The target is an SCP domain-containing protein from Peronosporaceae.

Target sequence: MTVTQSAVALLLVLAATSNGASEAANLRQVQRNLGDATYTQSDDYFSAMLDAVNKERGANGLSALCMNKKLQAAAQRHSDDQAKHNFMAHDGSDGSTMSQRVTDASYKWNAVAENVAAGQVDVDAVMKSWMNSPGHRANILGADYTMFGTAYAYNADSTYTHYWTQDFGAGSTEECDSSDSTQQNAAVQN

Starting binder sequence: SLKERYKELLREMKEEAEERLRELKEEGDEELFKQVMYIYLELVMLESPRGLFKEDNKEEIIEEMREDIEVMKELGFPEMQIRVYERELERLEQ

Structure prediction before any mutation:
Amino acid sequence: MTVTQSAVALLLVLAATSNGASEAANLRQVQRNLGDATYTQSDDYFSAMLDAVNKERGANGLSALCMNKKLQAAAQRHSDDQAKHNFMAHDGSDGSTMSQRVTDASYKWNAVAENVAAGQVDVDAVMKSWMNSPGHRANILGADYTMFGTAYAYNADSTYTHYWTQDFGAGSTEECDSSDSTQQNAAVQN
Amino acid sequence: SLKERYKELLREMKEEAEERLRELKEEGDEELFKQVMYIYLELVMLESPRGLFKEDNKEEIIEEMREDIEVMKELGFPEMQIRVYERELERLEQ
Repeated sequence: MTVTQSAVALLLVLAATSNGASEAANLRQVQRNLGDATYTQSDDYFSAMLDAVNKERGANGLSALCMNKKLQAAAQRHSDDQAKHNFMAHDGSDGSTMSQRVTDASYKWNAVAENVAAGQVDVDAVMKSWMNSPGHRANILGADYTMFGTAYAYNADSTYTHYWTQDFGAGSTEECDSSDSTQQNAAVQN
Repeated sequence: SLKERYKELLREMKEEAEERLRELKEEGDEELFKQVMYIYLELVMLESPRGLFKEDNKEEIIEEMREDIEVMKELGFPEMQIRVYERELERLEQ
């Protein structure tokens, strides 16, 4: 059902872009909403993205994912690569596959998956896009994954400006990151 | 089968996106071109080796990737965008 509806939605968007000034204006308004905003980067995206993923997983009866810094490093490498070299794909500009980048980050996986997106200006927008895409949604709702890493990169000179990556993983010798001891320590000190 | 119908739908969507990209390129509408290019790239990513649909159709997927790469070149997609898929194709052909 969701897969079929997403394909129909894509066909309707393509049909709408094939004709008329009003249809073109609607698409330009959508693009402006996704790409015009100047967005200040902050670590808030990591927490917001994890929360959004775990909200969707909880709604589907799945266990929450935890953050893993090795998966995050692999995701950040790829977002940076896409923004710097102006492309959107799973393979890197250096020929690396997604699983090679996760291995390069020293994450010992038995399962991995990746979502990429470009152009969305915030976590809500990119999560909405991914959840409406059957393949991306399947990765977010993958029952085999236990760990998560995510990244964002910005380049105003690139085609899509904003580049998002999610890397999902499972590995029997890998562990969740420690609790945020910096934030917890600051709260205790205060 | 549902899978074969889904693959046909994806192919049709990619062909419509290609036709629209040709029109937008001729019209010079760079912003709409970028939007339709995003849709085209999403459809291509569904067929990548990471997202291979079936292993027993490898030669069909290779030929589709060759066609996709030629379309990207003809339409003037960013050079690194094309090169990433060229490298992927080379690995599949080995």

All structures and outcomes here are computed predictions, not laboratory measurements.

For the L43A/F53E mutant, the predicted binding affinity improves. Neither position, in helix 2 and a loop respectively, holds a steady target contact before or after. The binder shifts, however, bringing its Y6 against target P134 and its L46 against target G135, while its M13 leaves target L11. Any benefit from trimming these hydrophobic side chains is probably indirect. This mutant becomes the working design.

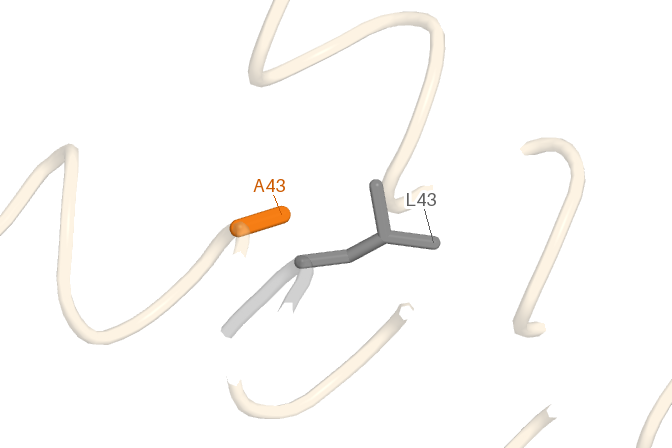
The L43A site, with no target residue near enough to draw; close-ups show old side chains in gray, new ones in orange and target residues in blue. In every panel, a dashed line is a polar contact in that particular model; some don't hold up in repeat predictions, and the text doesn't count them.

Introducing M13S, E42T, L46N and V84S is predicted to lower binding sharply. In helix 2, E42 hydrogen-bonds to target H136, which the shorter threonine only grazes. N46 trades leucine's packing against target G135 and H136 for a hydrogen bond to target S133. In helix 4, S84 keeps target F87 but loses target D91. Although S13 newly meets target A9, the four swaps together seem to give up too much packing.

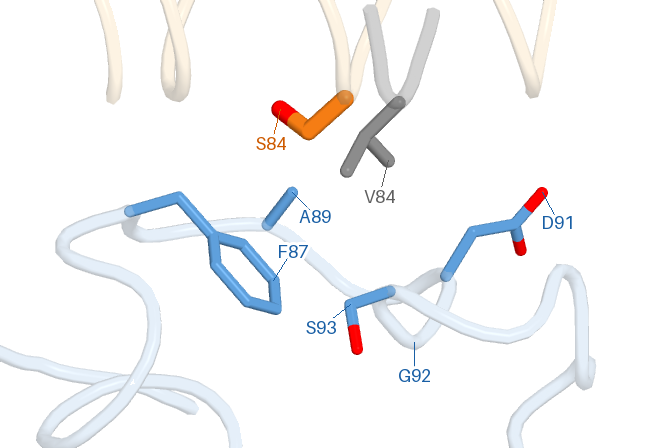
V84S beside target F87, A89 and D91.

With M45I and L52D, the modelled association seems to hold. Isoleucine in helix 2 rests against the same target residues as methionine, M88, A89, H90 and V116, suggesting that either hydrophobic shape fills this site. Loop position 52 has no steady contact in either form. The working design is unchanged.

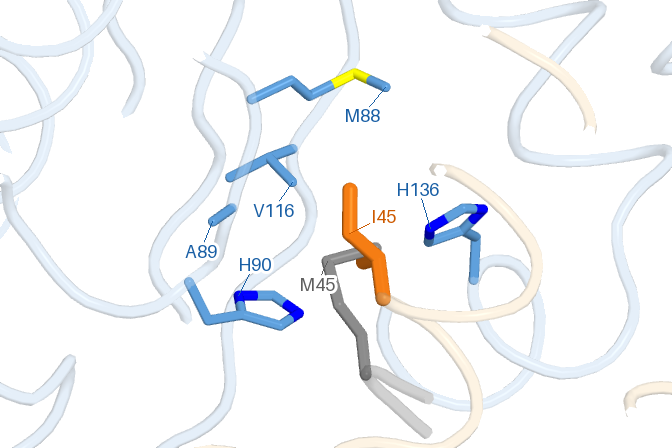
M45I among target M88, A89, H90 and V116.

Against the working design, D29N, M37R, Y38F and M80E are predicted to leave a much poorer binder. No reliable pose emerges, so only the old contacts offer clues. Binder Y38 lies against target M88, A118 and Y160 and hydrogen-bonds to target Q120, a side-chain bond phenylalanine cannot make. Charges also replace the methionines that cover target Y160 (M37) and target H85, F87 and S93 (M80). Any of these could be costly, whereas D29 has no steady contact to lose.

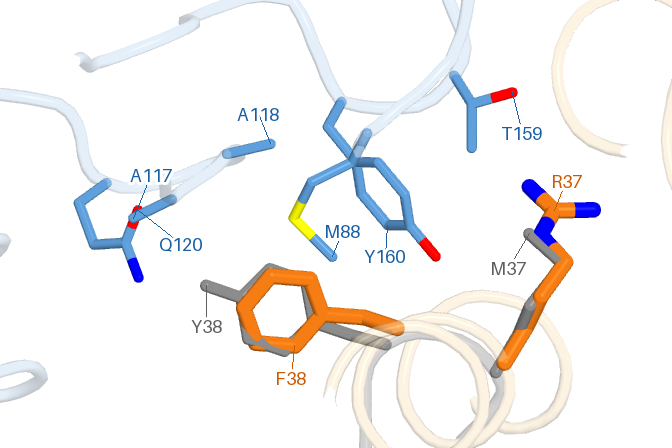
Y38F and M37R, overlaid on the earlier pose, near target M88, A118, Q120 and Y160.

For the E30D/R87M mutant, the computed affinity declines steeply. Position 30 has no lasting contact either way, but R87 in helix 4 hydrogen-bonds to the backbone of target S93, and methionine has no side-chain donor to replace it. The binder moves, and its Y6 loses target P134 and G135. The missing arginine is the likelier cause, though it is not tested alone.

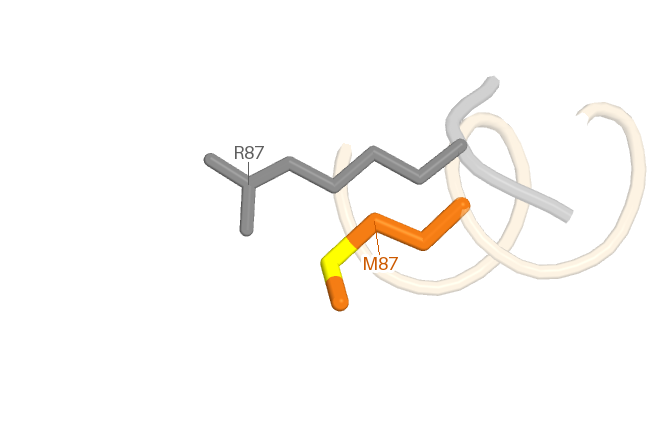
R87M, with the old binder overlaid on the new pose and no target residue near enough to draw.

Introducing L9F, E16M, A17E and L41W is expected to lower binding greatly. None of the new helix 1 residues engages the target, and the contact between binder E16 and target L10 disappears. In helix 2, W41 keeps leucine's contact with target M88, adds a hydrogen bond to its backbone and reaches target A89. Yet binder Y85 loses target A89 and binder L46 loses target G135, so the bulky ring may gain its contacts at its neighbours' expense.

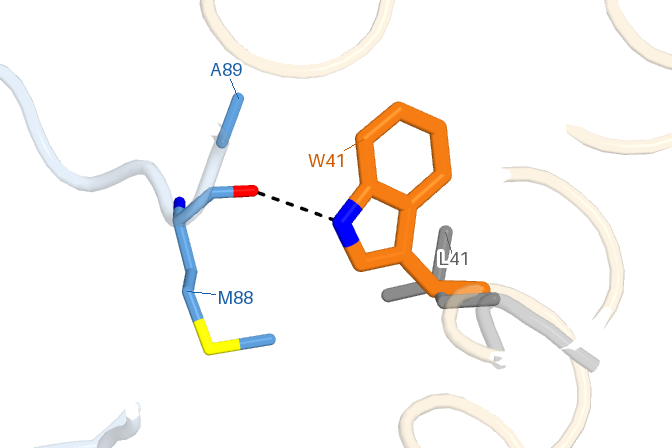
L41W beside target M88 and A89, with the old binder overlaid on the new pose.

With M13Q, Y38M, E42W and M45V, the predicted association seems to deteriorate. W42 spreads across target L11, A117, S129, W130 and H136 but lacks glutamate's hydrogen bond. M38 retains only target Y160, without tyrosine's hydrogen bonds, V45 retains only target A89, and Q13 just brushes target L11. The broad tryptophan contact apparently cannot offset these losses along helix 2.

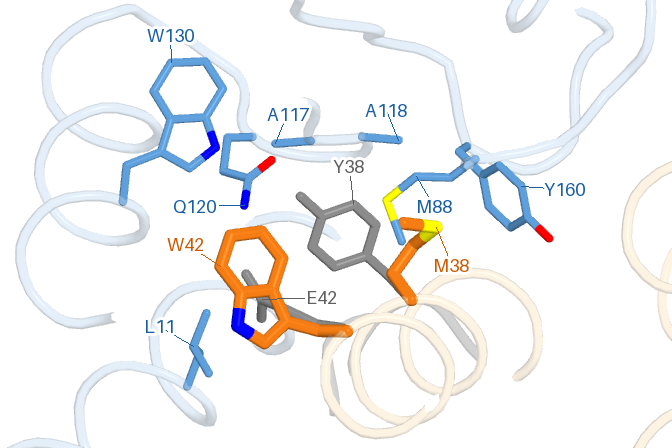
E42W and Y38M near target A117, W130 and Y160, with the old binder overlaid on the new pose.

Against the working design, E27D and E42R are predicted to make a far poorer binder. The mutant has no dependable pose. E27 in helix 1 has no steady contact, so suspicion falls on the charge reversal at 42. Glutamate can accept a hydrogen bond from target H136, while arginine is longer and a donor.

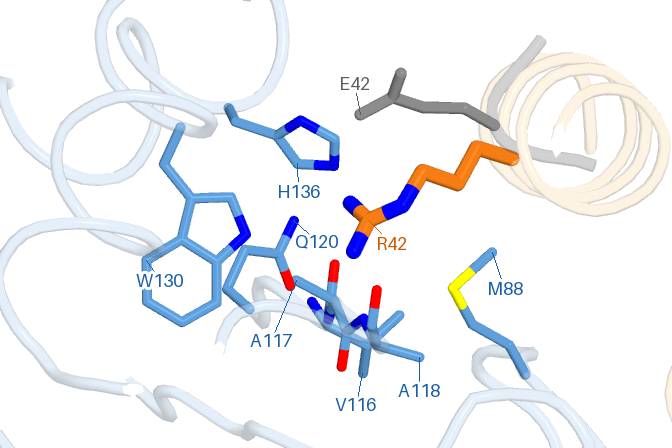
E42R, overlaid on the earlier pose, near target V116, W130 and H136.

For the V36A/P78G mutant, the predicted affinity holds steady. Position 36 in helix 2 makes no lasting target contact, and glycine at loop position 78 gives up only proline's faint touch on target N86 and T159. Both positions seem to tolerate smaller residues, but neither swap is kept.

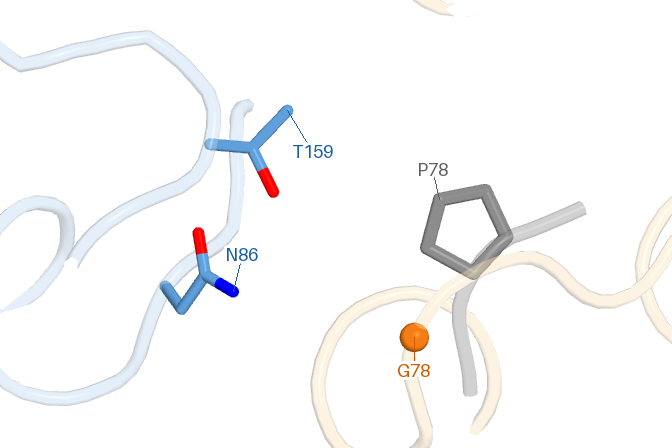
P78G near target N86 and T159.

Introducing E42T and V84Y is predicted to lower binding severely. The complex cannot be modelled with confidence. Threonine may again be too short to bond with target H136, and tyrosine may crowd the space valine occupies against target F87 and D91. The two effects cannot be separated.

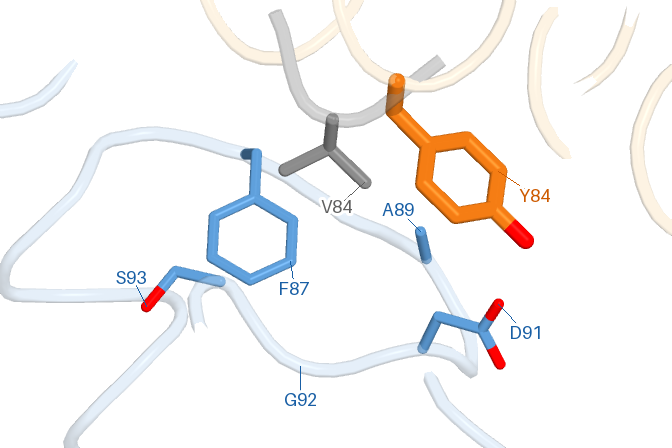
V84Y beside target F87, A89 and D91.

With E26A, M45I, L52D and E88Y, the modelled association seems to improve. I45 preserves methionine's contacts, D52 grazes target M98, and position 26 remains without a steady partner. In helix 4, E88 sits close to the like charge of target D91, whereas neutral tyrosine touches it only lightly. As the pose adjusts, binder P49 meets target G135 and N139, and binder R50 packs against target A113. Since M45I and L52D made little difference as a pair, relief of repulsion at 88 is a plausible explanation, though E26A may contribute. All four swaps enter the working design.

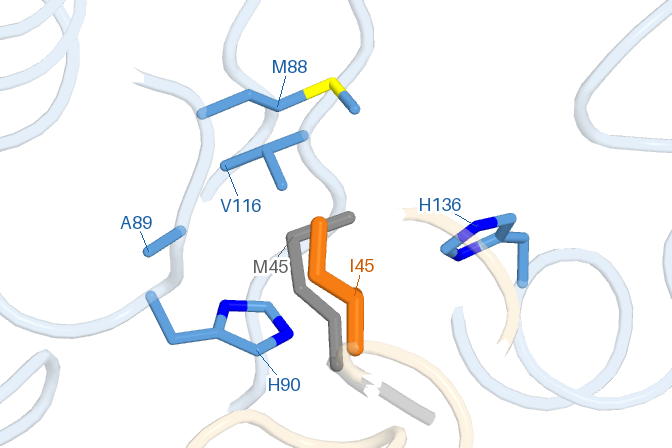
M45I against target M88, A89, H90 and V116.

Against this new working design, R50S and V71T are predicted to leave a much poorer binder. Serine keeps the loop's backbone hydrogen bond with target E114 but lies against target H90 instead of A113. Binder P49 loses its bond to target N139, and binder M37 loses target Y160. Arginine's long side chain may help seat the loop, although V71T, in helix 3 and without target contact, could disturb the fold.

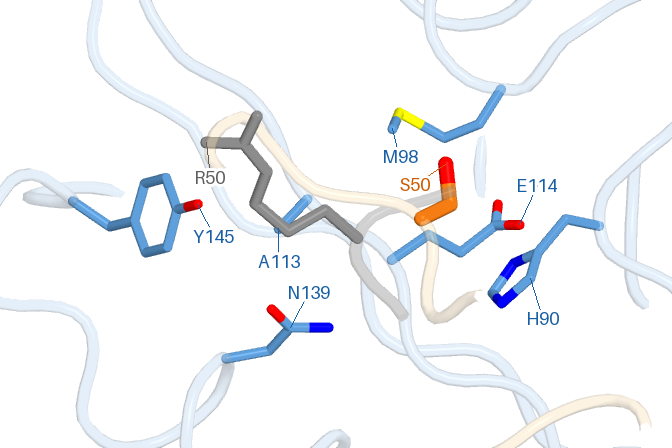
R50S near target H90, A113 and E114.

For the L46A/R50S/G51V/M80V mutant, the computed affinity declines. A46 loses target G135 and H136, V80 loses target S93, and binder P49 lets go of target G135 and N139. However, S50 now hydrogen-bonds to target N139 and V51 takes over the packing against target A113. These substitutes may explain why the drop is milder than in the previous mutant.

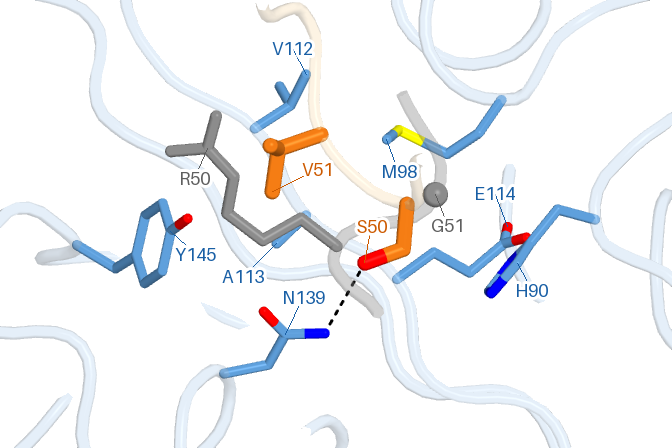
R50S and G51V near target H90, A113 and N139, with the old binder overlaid on the new pose.

Introducing K34I, S48D, R50N and Y85L is expected to lower binding drastically. No credible pose is found. In the working design, K34 lies along target T159 and Y160, S48 skims target H90, R50 meets target A113, and Y85 rests on target A89. Shorter side chains at 34, 50 and 85, or the new charge at 48, could each be responsible.

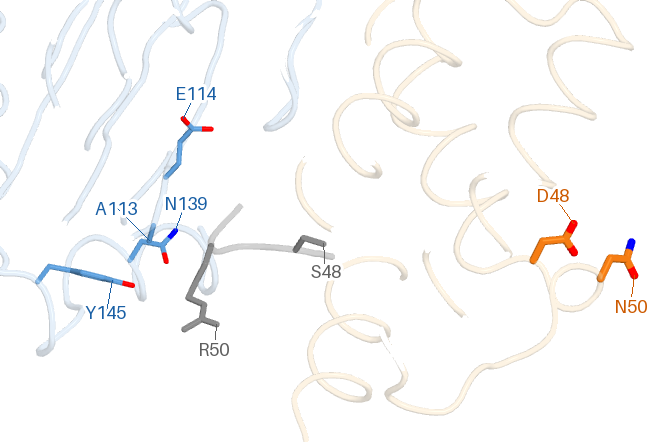
R50N and S48D, overlaid on the earlier pose, near target A113, E114 and N139.

With R50S and R87M, the predicted association seems to deteriorate badly. The binder's placement is again uncertain. The swaps remove the arginines that pack against target A113 and bond to the backbone of target S93, probably loosening two separate parts of the interface.

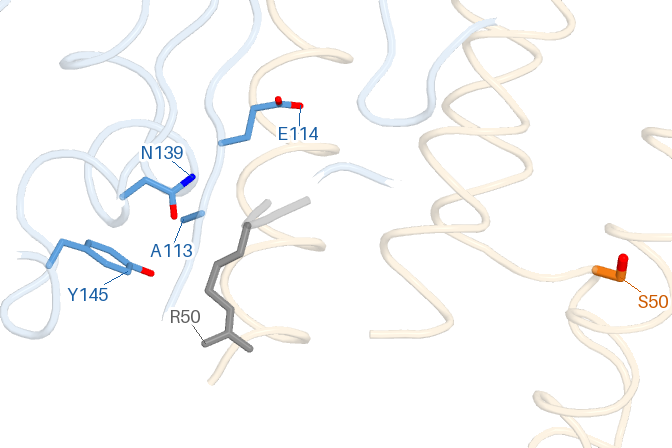
R50S, overlaid on the earlier pose, near target A113, E114 and N139.

The best design overall carries E26A, L43A, M45I, L52D, F53E and E88Y. It has a confidently modelled interface and is predicted to bind far better than the starting binder.

Final binder sequence: SLKERYKELLREMKEEAEERLRELKAEGDEELFKQVMYIYLEAVILESPRGDEKEDNKEEIIEEMREDIEVMKELGFPEMQIRVYERYLERLEQ

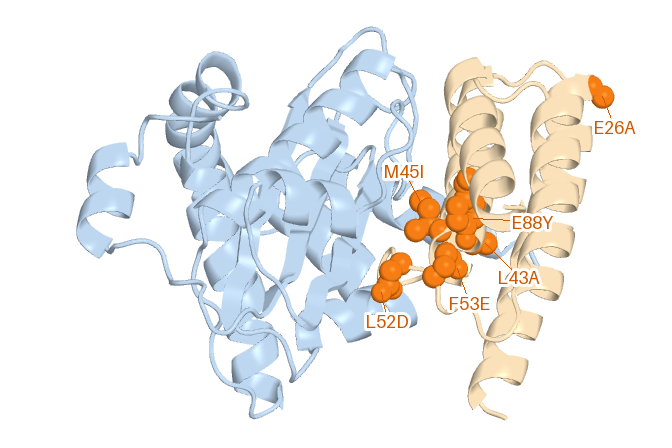
The final complex, with the target in pale blue, the binder in pale orange and side chains that differ from the start as orange spheres.

For this target, the predictions favor an interface carried by helices 2 and 4 and the loop around binder position 50. Helix 2 does best with K34 and M37 against target Y160, tyrosine at 38 for packing and a hydrogen bond to target Q120, and medium-sized hydrophobic residues at 41, 45 and 46 against target M88, V116 and H136. Every mutant replacing E42 fares worse, although its bond to target H136 is not among the final design's steady contacts. In the loop, P49 and R50 engage target N139, A113 and E114.

In helix 4, the predictions favor M80, Q81, V84 and Y85 over target F87, M88 and A89, with R87 bonding to the target S93 backbone. Target D91 appears to suit a neutral residue at binder position 88 and a positive partner, which binder R91 supplies through a salt bridge. Since the swaps all come in groups, the cautions remain inferences: avoid an acid at 88, charges at 37 and 80, large rings at 41, 42 and 84, and the loss of Y38 or of the arginines at 50 and 87.